# A nanobody against a 2Fe-2S ferredoxin-type protein

The starting design is a 120-residue nanobody (VHH) set against a patch of strands and loops on a 2Fe-2S ferredoxin-type domain-containing protein from Bergeyella porcorum. All structures and effects on binding here are computed estimates, presumably reasonable, and none has been measured.

Target sequence: MVEAVNIEFQFNGEVFHTVLPDNRNKILQSLSMQNFKVPFSCKSGICGSCECQLLEGDVELLENEYLTEREESQGKILACMSFALSQNIKIDFDKI

Starting binder sequence: EVQLVESGGGLVQAGGSLRLSCAASGFTVSTRYMTWYRQAPGKEREWVAAISKNGRIRYADSVKGRFTISRDNSKNTVYLQMNSLKPEDTAVYYCNVPIVTDLDSLDSYWGQGTQVTVSS

Modelled complex:
């Protein structure tokens, strides 16, 4: 059963809170569908436009041709290529 | 075909222990984020514990220190060792695996659950 996802994210110095109805879509796409203005992405994991810091929760990173293994171990993710795996997610687009 | 089968539930007195098993088929447990959830009557399903493909483990605060998630890759099985059980742990326990489809969608697969009942 797919459950609602609580997301807190910081972008351009401002903190936002929302609840996604499920985790079936990638994080960035889900935020855009709720009309949040979020960083643009090449949608393939090649550019770093959607790079952010995962502060809380777990994600599945589908494709990654931008982040090194060290950056991933430090909690960096690509929101355009990530699915939420946990019900609480905190990410920071300003902390790259 | 993805299938998950939970077992090991039962009736136990408070302070007791149970080990739950989640036998998986149709995928390899070591390549996926595997999660235990539970649902008590009249309540929403609650996240309990998770193990990532890299072996990173997370627990809900309510079970930390009492429950242990593990996996046995040779048996394609995930376990939940539950110690120091309390009546509030009474629930149906489910295992879960999210898998990305070729349509860029994350689909969750669930077992049918195993009942755990803790009497005082």
């Amino acid at each position: 059963m797919v459950e609602a996802v609580n997301i807190e994210f910081q972008f351009n110095g401002e903190v936002f809170h929302t609840v996604l109805p499920d985790n079936r879509n990638k994080i960035l796409q889900s935020l855009s569908m709720q009309n949040f203005k979020v960083p643009f992405s090449c949608k393939s994991g090649i550019c770093g436009s959607c790079e952010c810091q995962l502060l809380e929760g777990d994600v599945e990173l589908l494709e990654n041709e931008y982040l090194t293994e060290r950056e991933e171990s430090q909690g960096k993710i690509l929101a355009c290529m990530s699915f939420a795996l946990s019900q609480n997610i905190k990410i920071d687009f300003d902390k790259i | 075909e993805v299938q998950l089968v939970e077992s090991g539930g039962g009736l136990v007195q408070a302070g007791g222990s149970l080990r739950l098993s989640c036998a998986a088929s149709g995928f390899t447990v070591s390549t996926r984020y595997m999660t235990w959830y539970r649902q008590a009557p009249g309540k929403e399903r609650e996240w309990v514990a998770a193990i990532s493909k890299n072996g990173r483990i997370r627990y809900a605060d309510s079970v930390k220190g009492r429950f242990t998630i593990s996996r046995d890759n040779s048996k394609n099985t995930v376990y939940l060792q539950m110690n120091s059980l309390k009546p509030e742990d009474t629930a149906v326990y489910y295992c879960n695996v999210p898998i990305v489809t070729d349509l860029d969608s994350l689909d969750s697969y669930w077992g049918q659950g195993t009942q755990v009942t803790v009497s005082s």

Numbering is sequential along each chain and follows no antibody scheme. In the binder's CDR3 loop, P98, V100 and L106 cover a nonpolar surface formed by target L62, F83 and L85, while S105, D107 and the backbone of L106 hold target R24. Binder Y33 in CDR1 and R56 in CDR2 meet target D58, and framework residues R45 and W110 rest on target M1.

## Y33F

Binder Y33 donates a hydrogen bond to target D58 and lies against both D58 and L85. Y33F keeps the ring and removes its hydroxyl. The edit makes for a worse predicted binder, and the starting design stays. The variant has no reliable placement on the target, so the missing hydrogen bond is only a plausible cause in this setting.

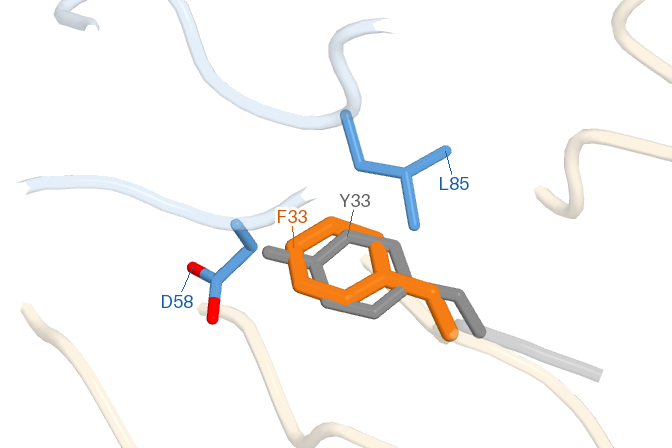
Y33F beside target D58 and L85, with the old side chain gray, the new one orange and target residues blue. Only one of the repeated predictions is pictured each time, with dashes for its possible hydrogen bonds; the text follows the consensus of the predictions, so the two can differ.

## Y33E/R56Y

This variant puts an acid in place of the binder ring on target D58 and L85, and a tyrosine in place of the arginine that pairs with D58. Predicted binding is lower, and no clear binding mode emerges. Removing a positive charge and adding a negative one beside an aspartate is probably unfavorable.

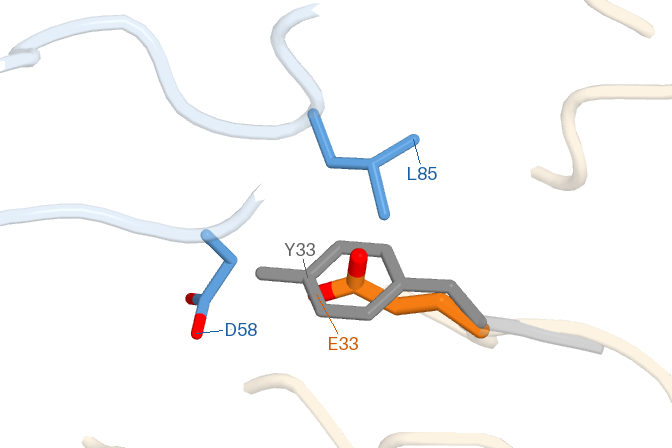
Y33E near target D58 and L85, with the variant laid onto the earlier design's pose.

## Y33L/R58F

Leucine replaces binder Y33 on target D58 and L85, and phenylalanine replaces binder R58, a CDR2 residue that only grazes target D58. From what the model says, the pair likely diminishes binding. Its position on the target is uncertain, but neither new side chain can hydrogen-bond to the aspartate, which may matter.

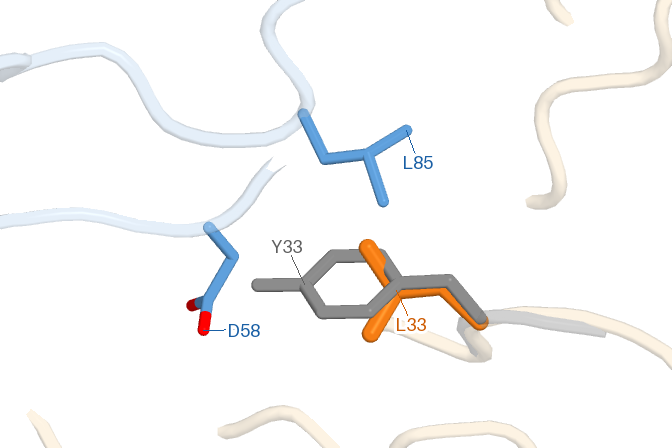
Y33L near target D58 and L85, superimposed on the earlier design's pose.

## S105I

Binder S105 in CDR3 makes a hydrogen bond with target R24, and S105I trades its hydroxyl for a larger, branched hydrocarbon. The variant is predicted to engage the target more strongly than the starting design does, and it becomes the best design so far.

I105 now lies against target R24. An arginine has a long nonpolar stem, and covering it may be worth more than a hydrogen bond that water could supply. Elsewhere, binder R58 settles onto target D58, and binder W110 leaves target M1.

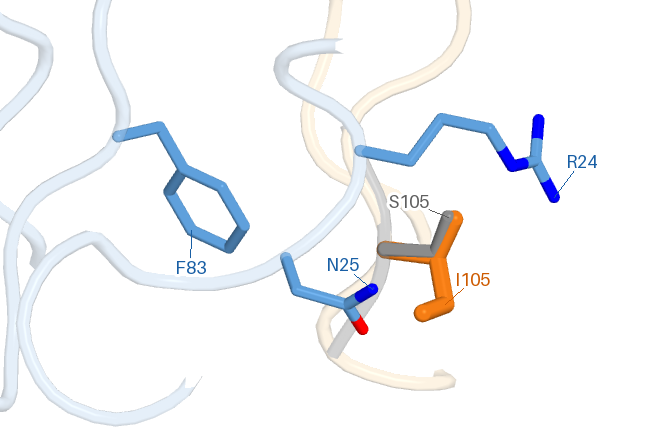
S105I with target R24, N25 and F83.

## R32W/Y33I

With I105 carried forward, tryptophan replaces binder R32, which brushes target E60, and isoleucine replaces the Y33 ring on target D58 and L85. Computed binding is greatly reduced. No dependable structure shows why, though losing both ring and hydroxyl at 33 is a likely cost, and the bulky neighbor may add to it.

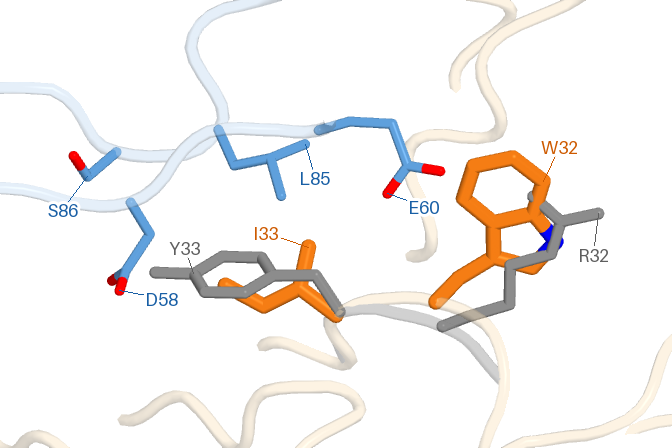
Y33I and R32W, overlaid on the earlier design's pose, with target D58, E60, L85 and S86.

## L106F

Binder L106 nestles among target N23, R24 and F83, and its backbone hydrogen-bonds to that of R24. If L106F is applied, binding is expected to fall sharply, and the model no longer places the binder with confidence. This single edit marks 106 as a sensitive position, perhaps because a broad, rigid ring cannot fit without straining the backbone pairing.

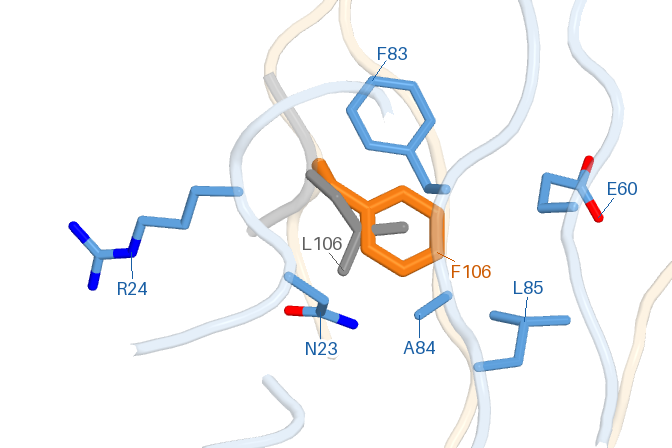
L106F among target N23, R24, E60, F83, A84 and L85.

## R58Q/L106I

Binder R58, by now in a salt bridge with target D58, becomes neutral glutamine, while L106, on target N23, R24 and F83, becomes its isomer isoleucine. The edits make for a far worse predicted binder, with no settled pose. Either the lost charge or branching next to the paired backbone could be responsible.

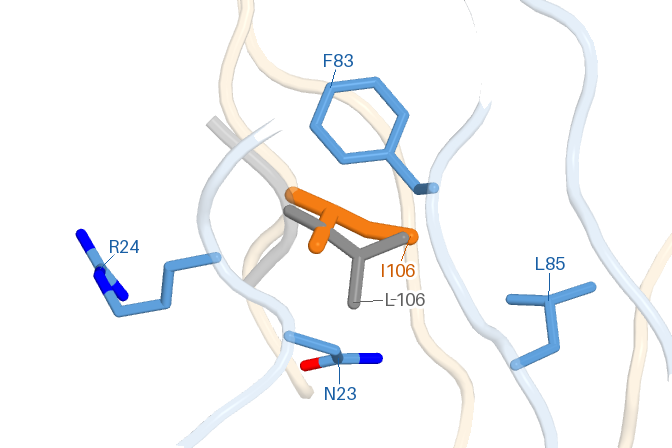
L106I with target N23, R24, F83 and L85.

## R32D/Y33W

R32D reverses a binder charge at the fringe of target E60, and Y33W enlarges the ring on target D58 and L85 while removing its hydroxyl. Modelled binding is much lower. The new contacts are uncertain, but an aspartate may be repelled by these two acids, and the indole may crowd the site.

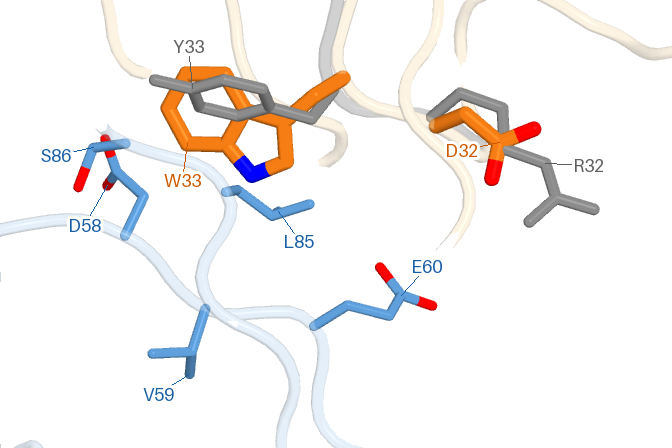
Y33W and R32D, laid onto the earlier design's pose, with target D58, V59, E60, L85 and S86.

## V100G/D107Q

Binder V100 covers target L62 and F83, and binder D107 forms a salt bridge with target R24. The variant removes the first side chain and neutralizes the second. According to the model, this likely diminishes binding severely, and the pose is unresolved. Glycine would uncover nonpolar surface and loosen CDR3, although its effect cannot be separated from the lost charge.

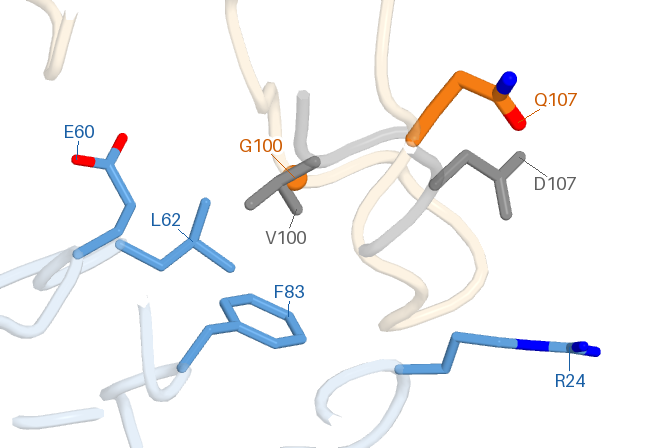
V100G and D107Q with target R24, E60, L62 and F83.

## R32K

R32K keeps the positive charge of a binder residue that has only glancing contact with target E60. The variant is predicted to engage the target about as strongly as the best design so far, and is not kept. K32 finds no lasting partner, while binder R56 gains a hydrogen bond to the backbone of target G57. Arginine's particular shape seems to matter little here.

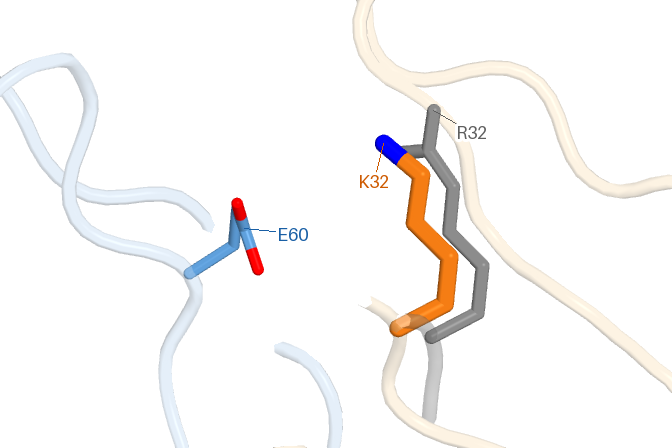
R32K beside target E60.

## R56L/L106I

R56L removes a binder salt bridge to target D58, and L106I moves the branch point of the side chain on target N23, R24 and F83. Predicted binding is heavily reduced, with no trustworthy pose. Both variants containing I106 fare badly, which casts suspicion on it, but each also removes an arginine from target D58.

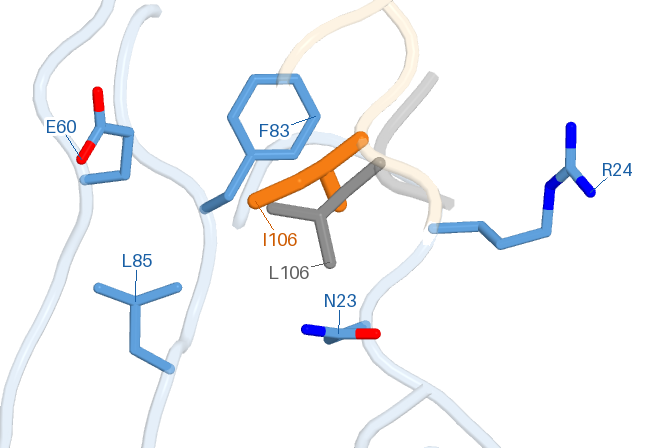
L106I with target N23, R24, E60, F83 and L85.

## R56Y/P98V

Tyrosine replaces binder R56, a charged partner of target D58, and valine replaces binder P98, which rests on target L85. With these edits, binding is expected to go down steeply. The model finds no convincing arrangement, and the cause could be the lost salt bridge, the loss of proline's restraint on CDR3, or both.

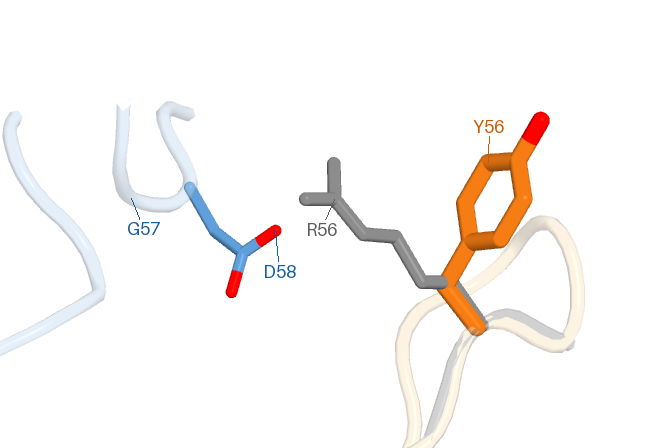
R56Y near target G57 and D58, superimposed on the earlier design's pose.

## I105W/L106M

Binder I105, on target R24, grows to tryptophan, and neighboring L106, on target N23, R24 and F83, becomes methionine. The pair makes for a much poorer binder in the prediction, and its contacts cannot be assigned. Tryptophan may be too bulky beside target R24, but this variant isolates neither edit.

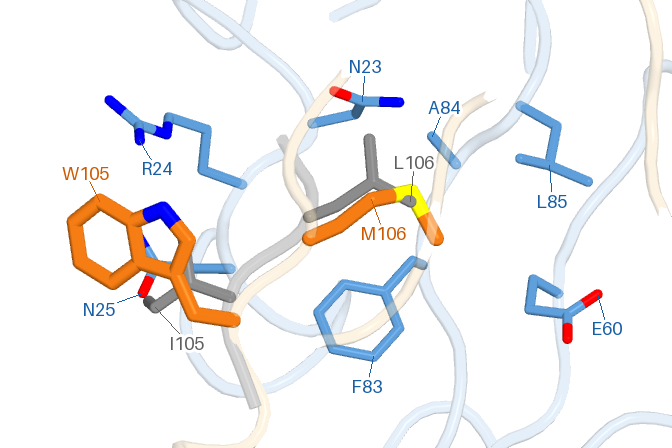
L106M and I105W with target N23, R24, N25, E60, F83, A84 and L85.

## Y33F/R58Y

Y33F again removes the hydroxyl from the binder ring on target D58 and L85, this time with tyrosine replacing binder R58, which is salt-bridged to D58. Predicted binding is higher, and both edits join I105 in the best design so far.

F33 contacts target D58, L85 and S86. Binder Y58 hydrogen-bonds to target D58 and lies against D58 and S86, and framework W47 reaches target Q87. Since Y33F alone is unfavorable in the starting design, a reasonable inference is that Y58 supplies the hydrogen bond that position 33 gives up. The presence of I105 may also contribute.

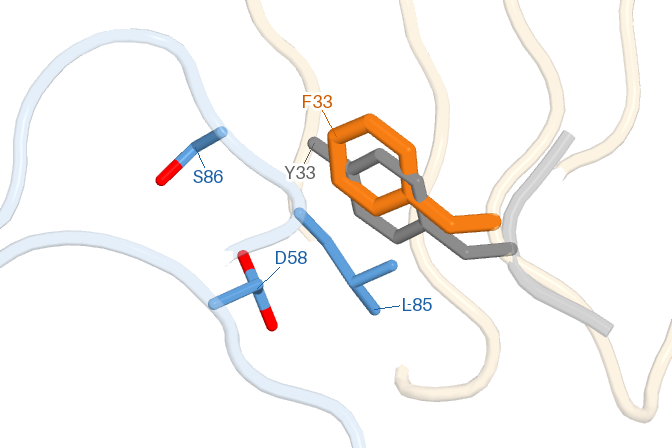
Y33F with target D58, L85 and S86.

## L106M/D107V

Binder L106, now touching target N23, R24, F83 and L85, becomes methionine, while D107V removes a salt bridge to target R24. From what the model says, these edits likely enhance binding, and both are carried forward.

M106 keeps leucine's contacts and backbone hydrogen bond and extends to target E60. V107 has no consistent partner, but binder D104 now leans on target K26. A flexible, unbranched chain may follow this surface better, though the credit belongs to the pair. The salt bridge at 107 appears dispensable here, and tryptophan becomes the likelier problem in I105W/L106M.

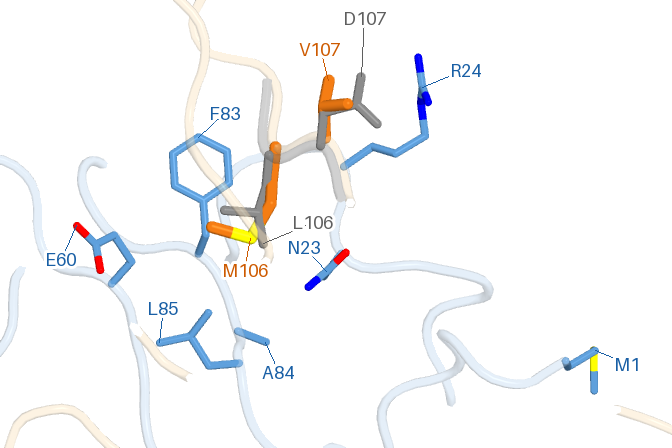
L106M and D107V with target M1, N23, R24, E60, F83, A84 and L85.

## M106V

Binder M106 spans target N23, R24, E60, F83 and L85, and valine is shorter and branches next to the backbone. The M106V variant is predicted to engage the target far less strongly than the best design so far. No firm pose results. Valine probably lacks the reach, and it shares its branching with the isoleucine tried earlier.

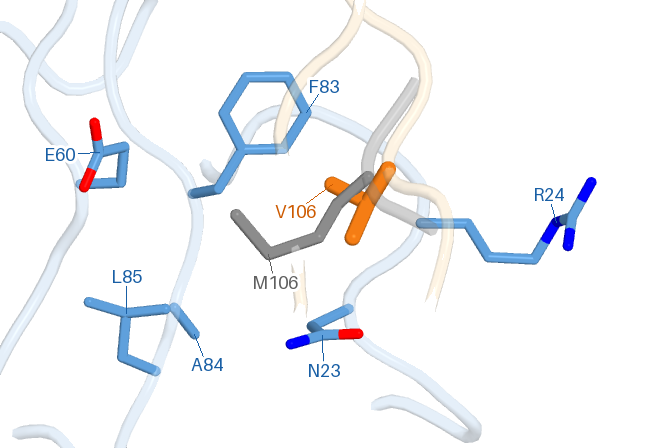
M106V, overlaid on the earlier design's pose, with target N23, R24, E60, F83, A84 and L85.

## Y58T/M106E

Threonine replaces the binder tyrosine on target D58 and S86, and glutamate replaces the methionine stretching from target R24 to E60, F83 and L85. Computed binding is sharply reduced, and the geometry is uncertain. Threonine is probably too short to reach the aspartate, while glutamate would put charge on nonpolar surface beside another acid.

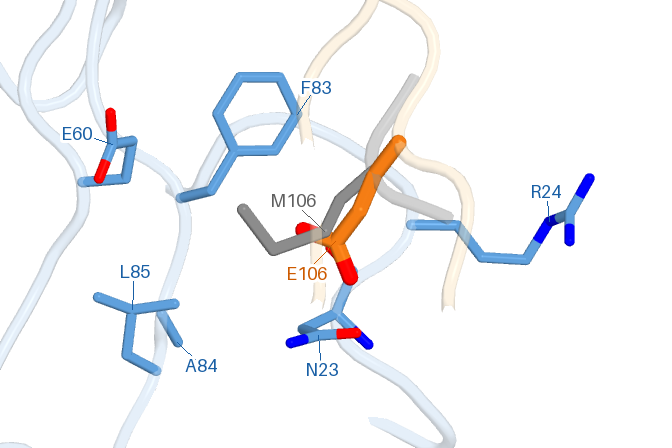
M106E, laid onto the earlier design's pose, with target N23, R24, E60, F83, A84 and L85.

## D104P/S108N

Binder D104 rests on target K26 and forms a salt bridge with it, whereas binder S108 hardly reaches target E3. If D104P/S108N is applied, binding is expected to go down, so the edits are not kept.

P104 touches target L62, N108 lies against target E3 and hydrogen-bonds to E3 and N23, and framework R45 meets target V2. However, the salt bridge is gone, and binder M106 withdraws from target E60 and L85. The gains at the rim apparently fail to repay these losses.

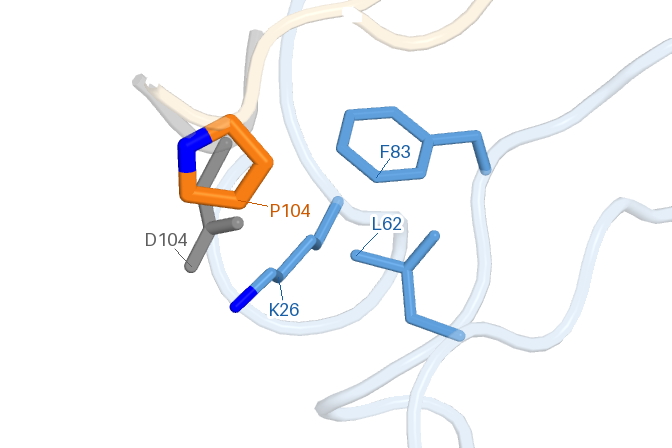
D104P with target K26, L62 and F83.

## Y58L/M106W

Y58L removes the binder ring that hydrogen-bonds to target D58, and M106W puts the largest side chain where methionine meets target N23, R24, E60, F83 and L85. The result is a far worse predicted binder with no credible pose. Crowding at 106 would agree with L106F, and the lost hydrogen bond may compound it.

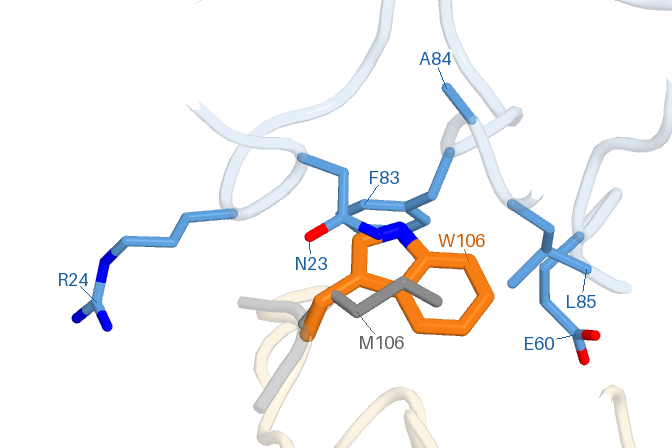
M106W, superimposed on the earlier design's pose, with target N23, R24, E60, F83, A84 and L85.

## The final design

The best design overall carries Y33F/R58Y/S105I/L106M/D107V. It is predicted to bind far better than the starting design, with moderate confidence in the modelled interface.

Final binder sequence: EVQLVESGGGLVQAGGSLRLSCAASGFTVSTRFMTWYRQAPGKEREWVAAISKNGRIYYADSVKGRFTISRDNSKNTVYLQMNSLKPEDTAVYYCNVPIVTDLDIMVSYWGQGTQVTVSS

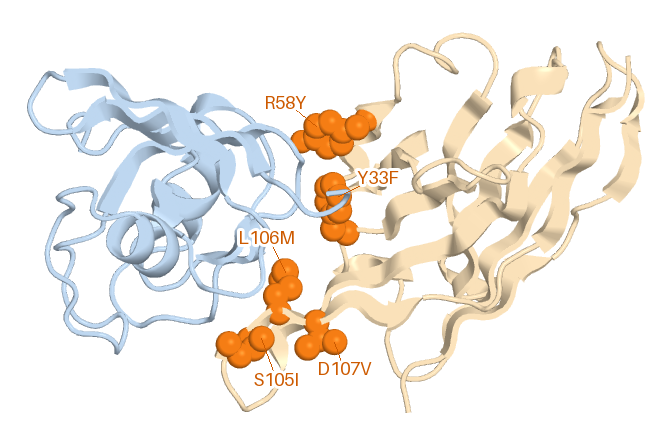
The final complex, with the target pale blue, the binder pale orange and the side chains that differ from the start as orange spheres.

## What this target wants from a binder

The predictions favor a closely fitted, nonpolar CDR3. Binder P98 and V100 cover target L85, L62 and F83, and isoleucine suits target R24 better than serine does at 105. Position 106 pairs its backbone with target R24 and accepts leucine or, alongside V107, methionine. Every variant with an aromatic, beta-branched or acidic residue there fares much worse, although only phenylalanine and valine are tested alone.

Around target D58, the predictions favor a six-membered aromatic ring at binder 33, a tyrosine hydroxyl from 33 or 58, and arginine at 56. F33 with Y58 is the best combination tried. At the edges, binder D104 and R32 pair with target K26 and E60, and framework Y37 and W47 touch target V2 and Q87.

The same predictions argue against placing acids near target D58 and E60, leaving D58 without a hydroxyl partner, or adding peripheral contacts at the expense of the fit at binder 106.